Nanobody designs against a Pseudomonadaceae lipoprotein

The target was a lipoprotein from Pseudomonadaceae, or possibly one domain of it: MDGNNKFFWYALLAGTVALSGCTSLLQGQQYLFPRPDEPSATVRLAYEHGTTLDAMTFNESGCYAGFTPLPNTDGLIEAPVAVGKELVLTYRRVLADSVCQIPFSFTPQEGATYILKSGFWSESRTGILPIFTRDQHYCGLGVIKKIGTQESVEPVQQLHIKTGFACLRFVRQEQ

The starting binder was a nanobody of 113 residues: DVQLQASGGGSVQAGGSLRLSCVASQNIISILVMGWYRQVPGSQRERVALIVGASIIYAGSVEGRFTISRDNAKNSIYLQMNNLKPEDSAVYYCRAISNGDYWGQGTQVTVSS

Residues are numbered sequentially along each chain, not by an antibody scheme. Every structure and binding effect described here is a model's prediction, presumably a reasonable guess but never measured.

The starting design sat on a surface made mostly of strands. In its CDR1, Ile29 packed against target Glu151 and Ser152, and Leu32 against Ser118, Gly119 and Leu141. Binder Val33, Leu50, Val52 and Ile97 gathered around target Trp121, while binder Ala54 rested on Pro155. From the framework, Tyr37 hydrogen-bonded to target Glu123 and Arg47 formed a salt bridge with it. Arg95 in CDR3 hydrogen-bonded to the backbone of target Ser122. Each design below added binder replacements to the running best and was compared with it.

1. Val52 to Asn, in CDR2, was predicted to weaken binding greatly. The valine had packed on target Trp121, and with asparagine no reliable pose emerged. A polar amide was probably a poor substitute in this nonpolar contact.

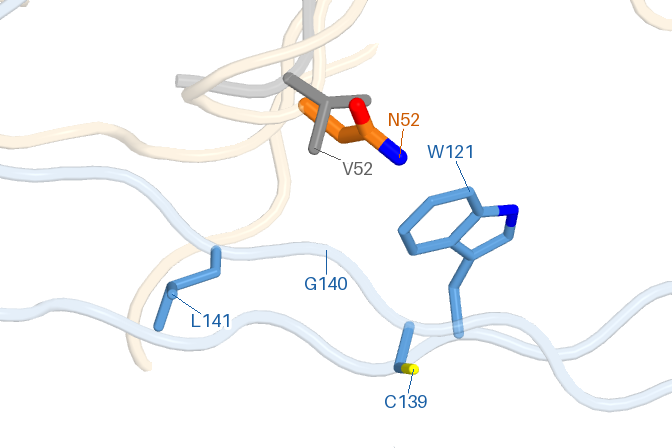
Val52 to Asn near target Trp121 and Leu141, with the old side chain gray, the new one orange and target residues blue. Throughout, dashed lines are the polar contacts of just the one model drawn; the description keeps to bonds found in a majority of the models.

2. With Ser30 to Asn and Leu32 to Arg, both in CDR1, the modelled interface deteriorated sharply. Ser30 had only grazed target Lys117 and Ile144, whereas Leu32 had packed on Ser118, Gly119 and Leu141. The variant could not be placed with confidence. A long, charged arginine may have fitted leucine's space badly, but neither replacement was tested alone.

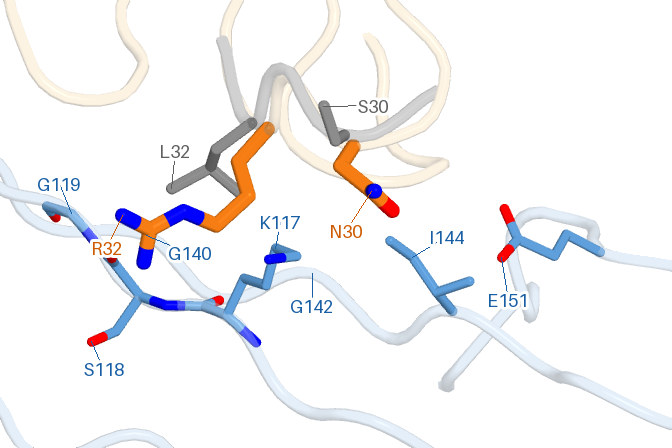
Ser30 to Asn and Leu32 to Arg, overlaid on the earlier pose near target Lys117, Ser118, Gly119 and Ile144.

3. Leu50 to Asn, in CDR2, raised predicted affinity. The leucine's packing on target Trp121 gave way to a hydrogen bond with Glu123. A small polar residue seemed to suit this spot between an aromatic ring and a carboxylate. This design became the running best.

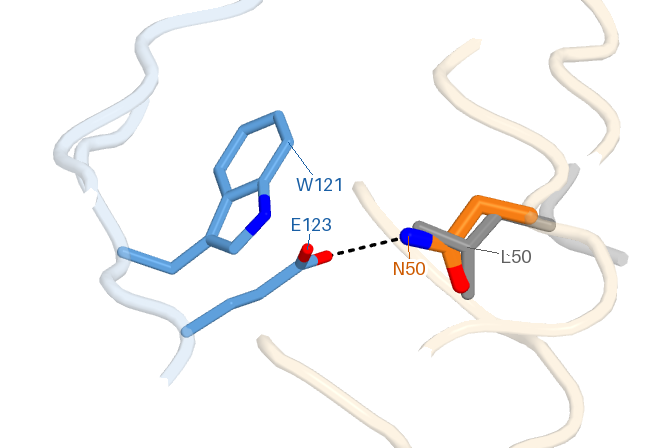
Leu50 to Asn beside target Trp121 and Glu123.

4. Ala54 to Ile, in CDR2, left predicted affinity far lower. Alanine's methyl group had rested on target Pro155, and the isoleucine variant had no dependable pose. The branched side chain probably needed more room than was available.

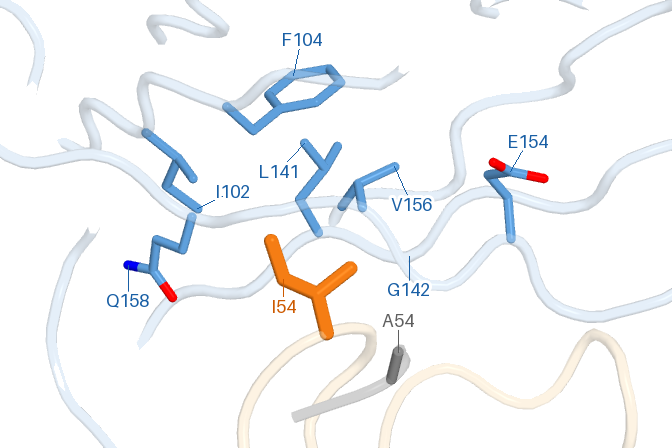
Ala54 to Ile near target Leu141, Glu154 and Val156.

5. Leu32 to Pro was predicted to strengthen binding. Leucine had covered target Ser118, Gly119, Gly140 and Leu141, while proline packed on Lys117 and Ser118. Binder Val52 moved from Trp121 to Gly140, Ile97 gained contact with Gly119, and Asn50 lost its hydrogen bond to Glu123. The compact ring may have stiffened CDR1 and let its neighbors settle against the target's glycines. Pro32 joined Asn50 in the running best.

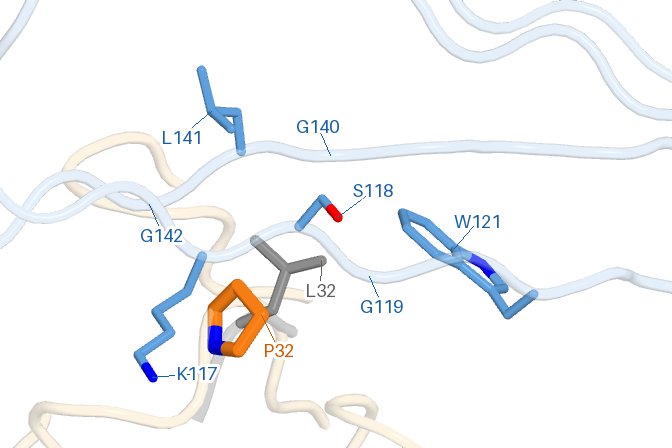
Leu32 to Pro among target Lys117, Ser118, Gly119, Gly140 and Leu141.

6. Ala54 to Leu made the modelled interface much worse. Where alanine had met target Pro155, leucine yielded no trustworthy arrangement. Since isoleucine had fared similarly, size seemed a likelier cause than the position of the branch.

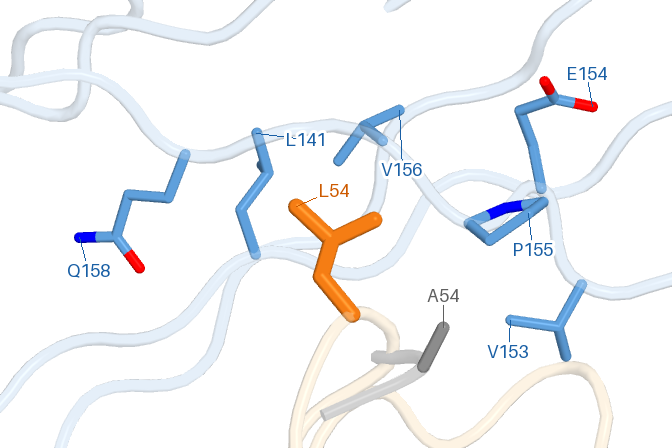
Ala54 to Leu, overlaid on the earlier pose near target Glu154, Pro155 and Val156.

7. Ser30 to Trp, together with Gly53 to Ser in CDR2, lowered predicted affinity. Unlike the barely engaged Ser30, tryptophan packed on target Ile115, Lys117, Ile144, Lys146 and Glu151, also hydrogen-bonding to the last. Ser53, like glycine, only brushed the stretches around target Gly142 and Val153. Binder Val33 gained contact with Gly140, but Ala54 left Pro155. That loss may have outweighed the added packing, though the contacts did not show which replacement was responsible.

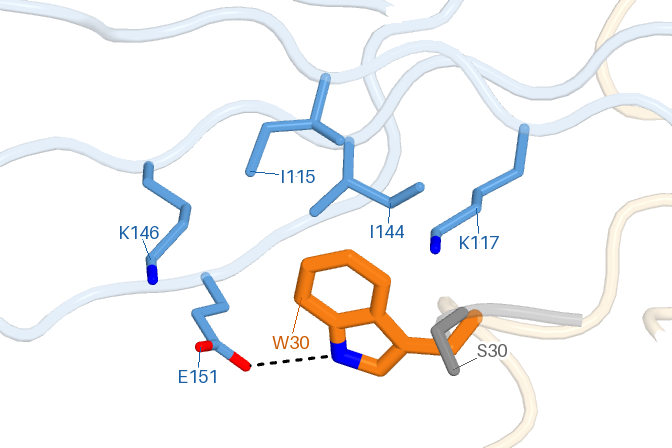
Ser30 to Trp with target Ile115, Lys117, Ile144, Lys146 and Glu151.

8. Arg95 to Leu, in CDR3, was predicted to weaken binding severely. Arginine had both packed on target Trp121 and hydrogen-bonded to the Ser122 backbone. The variant's pose was uncertain, plausibly because leucine is shorter and its side chain cannot donate that bond.

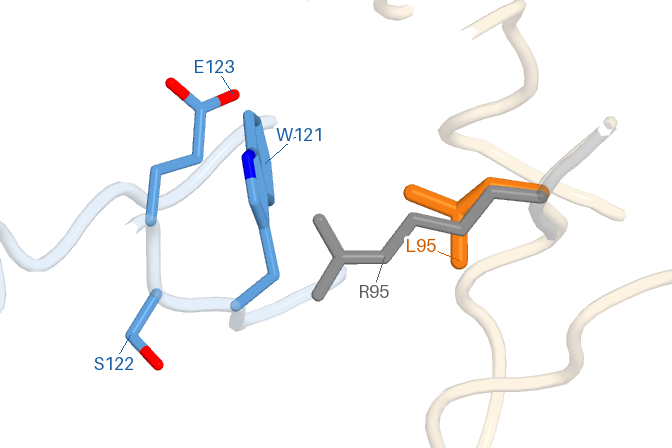
Arg95 to Leu, overlaid on the earlier pose beside target Trp121, Ser122 and Glu123.

9. Predicted affinity fell steeply with Ile29 to Lys, in CDR1. Isoleucine had packed on target Glu151 and Ser152, and lysine gave no convincing pose despite the nearby acid. The position apparently needed nonpolar packing more than a complementary charge.

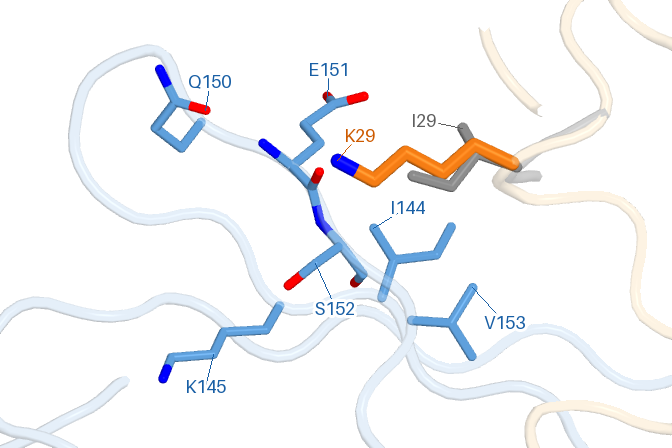
Ile29 to Lys, overlaid on the earlier pose near target Ile144, Glu151 and Ser152.

10. Asn50 to Trp caused a large deterioration in the modelled interface. By then asparagine only lightly touched target Trp121 and Glu123, yet the tryptophan variant found no reliable placement. The bulky ring probably crowded those residues, so light contact need not have meant spare room.

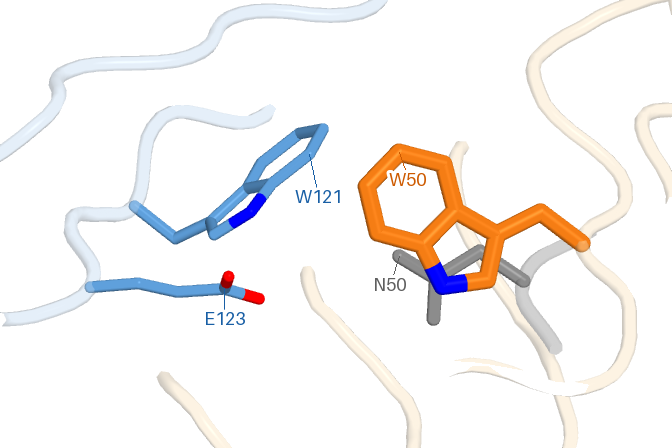
Asn50 to Trp beside target Trp121 and Glu123.

11. With Ser30 to Phe and, in CDR3, Ser98 to Asp, the modelled interface improved. Phenylalanine packed on target Ile144 and Glu151, where serine had offered little. Position 98 went from grazing target Ser118 to grazing Gly119 and Phe120 as well. The new aromatic packing was the more visible explanation, but the two contributions were not separated. Both replacements entered the running best.

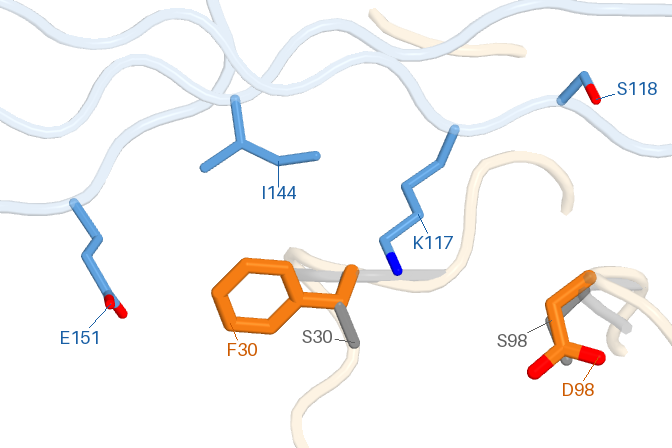
Ser30 to Phe and Ser98 to Asp with target Lys117, Ser118, Ile144 and Glu151.

12. Pro32 to Leu with Gly53 to Leu gave much lower predicted affinity. Leu32 traded proline's contact with target Lys117 for Gly119 and Leu141, and Leu53 packed on Gly142 and Val153, which glycine had merely skimmed. Binder Phe30 gained a backbone hydrogen bond to Lys117, Asp98 a salt bridge with it, and Gln44 packing on Thr133. However, Ile29 lost target Ile144, Val52 lost Gly140, and Arg95 lost Trp121. The two larger side chains may together have shifted the binder off more valuable contacts.

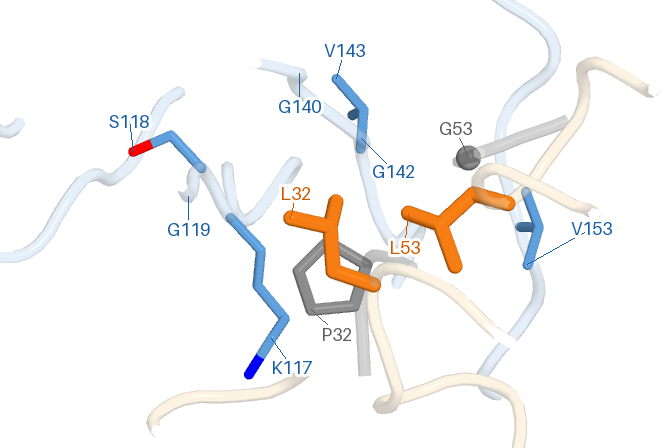
Pro32 to Leu and Gly53 to Leu near target Lys117, Ser118, Gly119, Gly142 and Val153.

13. Phe30 to Ala combined with Arg95 to His was predicted to weaken binding greatly. Phe30 had packed on target Ile144 and Glu151, and Arg95 had engaged Trp121 and Ser122. No confident pose remained. Histidine's shorter reach was a plausible cause, given the leucine result at 95, but losing the phenyl ring could also have mattered.

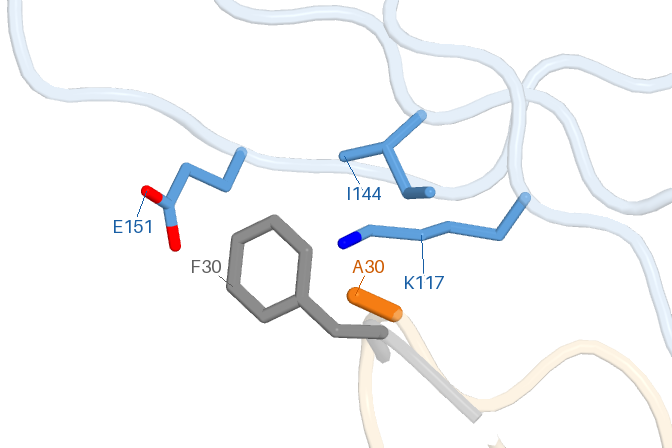
Phe30 to Ala, overlaid on the earlier pose near target Lys117, Ile144 and Glu151.

14. The modelled interface deteriorated markedly with Pro32 to Tyr. Proline had fitted against target Lys117 and Ser118, while the tyrosine variant could not be positioned reliably. As the leucine and arginine variants had also suggested, this position seemed to prefer a compact residue.

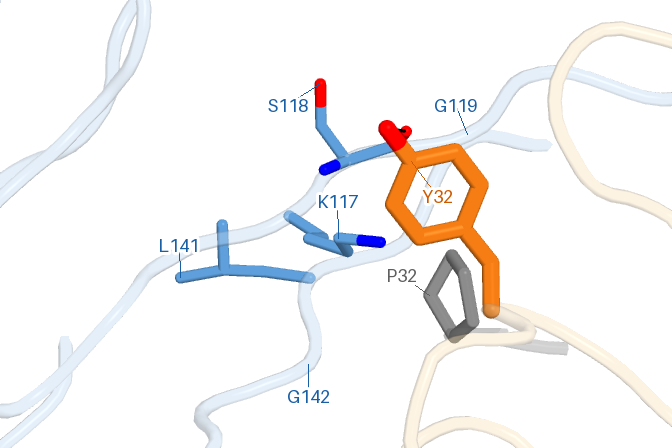
Pro32 to Tyr near target Lys117, Ser118, Gly119 and Leu141.

15. Phe30 to Ser with Ala54 to Gly left predicted affinity far lower. Serine gave up the packing on target Ile144 and Glu151, only grazing Lys117 and Ile144. Glycine lost Pro155 and made no steady contact, and binder Ile97 came away from target Phe120. Lost nonpolar packing probably explained the decline, though neither replacement could be singled out.

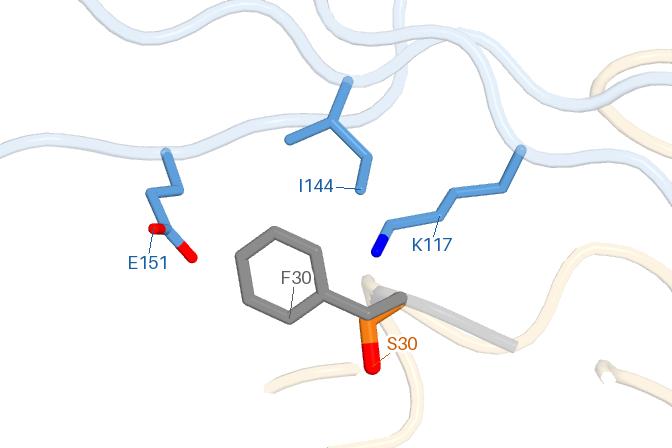
Phe30 to Ser near target Lys117, Ile144 and Glu151.

The best overall was design 11, carrying Ser30 to Phe, Leu32 to Pro, Leu50 to Asn and Ser98 to Asp. Its interface was modelled with confidence, and it was predicted to bind far better than the start.

Final sequence: DVQLQASGGGSVQAGGSLRLSCVASQNIIFIPVMGWYRQVPGSQRERVANIVGASIIYAGSVEGRFTISRDNAKNSIYLQMNNLKPEDSAVYYCRAIDNGDYWGQGTQVTVSS

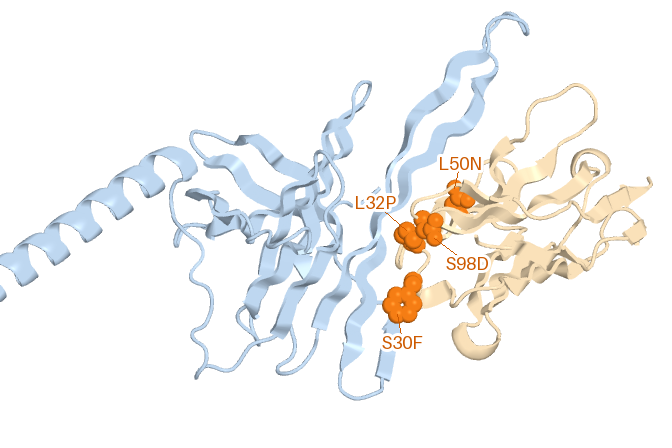
The final complex, with the target pale blue, the binder pale orange and side chains differing from the start as orange spheres.

For this target, the predictions favored a binder that surrounded Trp121 with Val33, Ile97 and Arg95, the arginine also reaching the Ser122 backbone, and met Glu123 with Tyr37 and Arg47. They favored nonpolar Ile29 against target Ile144, Glu151 and Ser152, with Phe30 alongside, although Phe30 was only ever gained together with Asp98. Elsewhere, modest side chains did best: proline at binder position 32, asparagine at 50, valine at 52 and alanine at 54 against target Pro155. Gly53 was changed only in pairs, neither of which helped. The predictions argued against bulk at 32, 50 and 54, lysine at 29, asparagine at 52 and shortening Arg95. Added contacts did not pay when established packing was lost.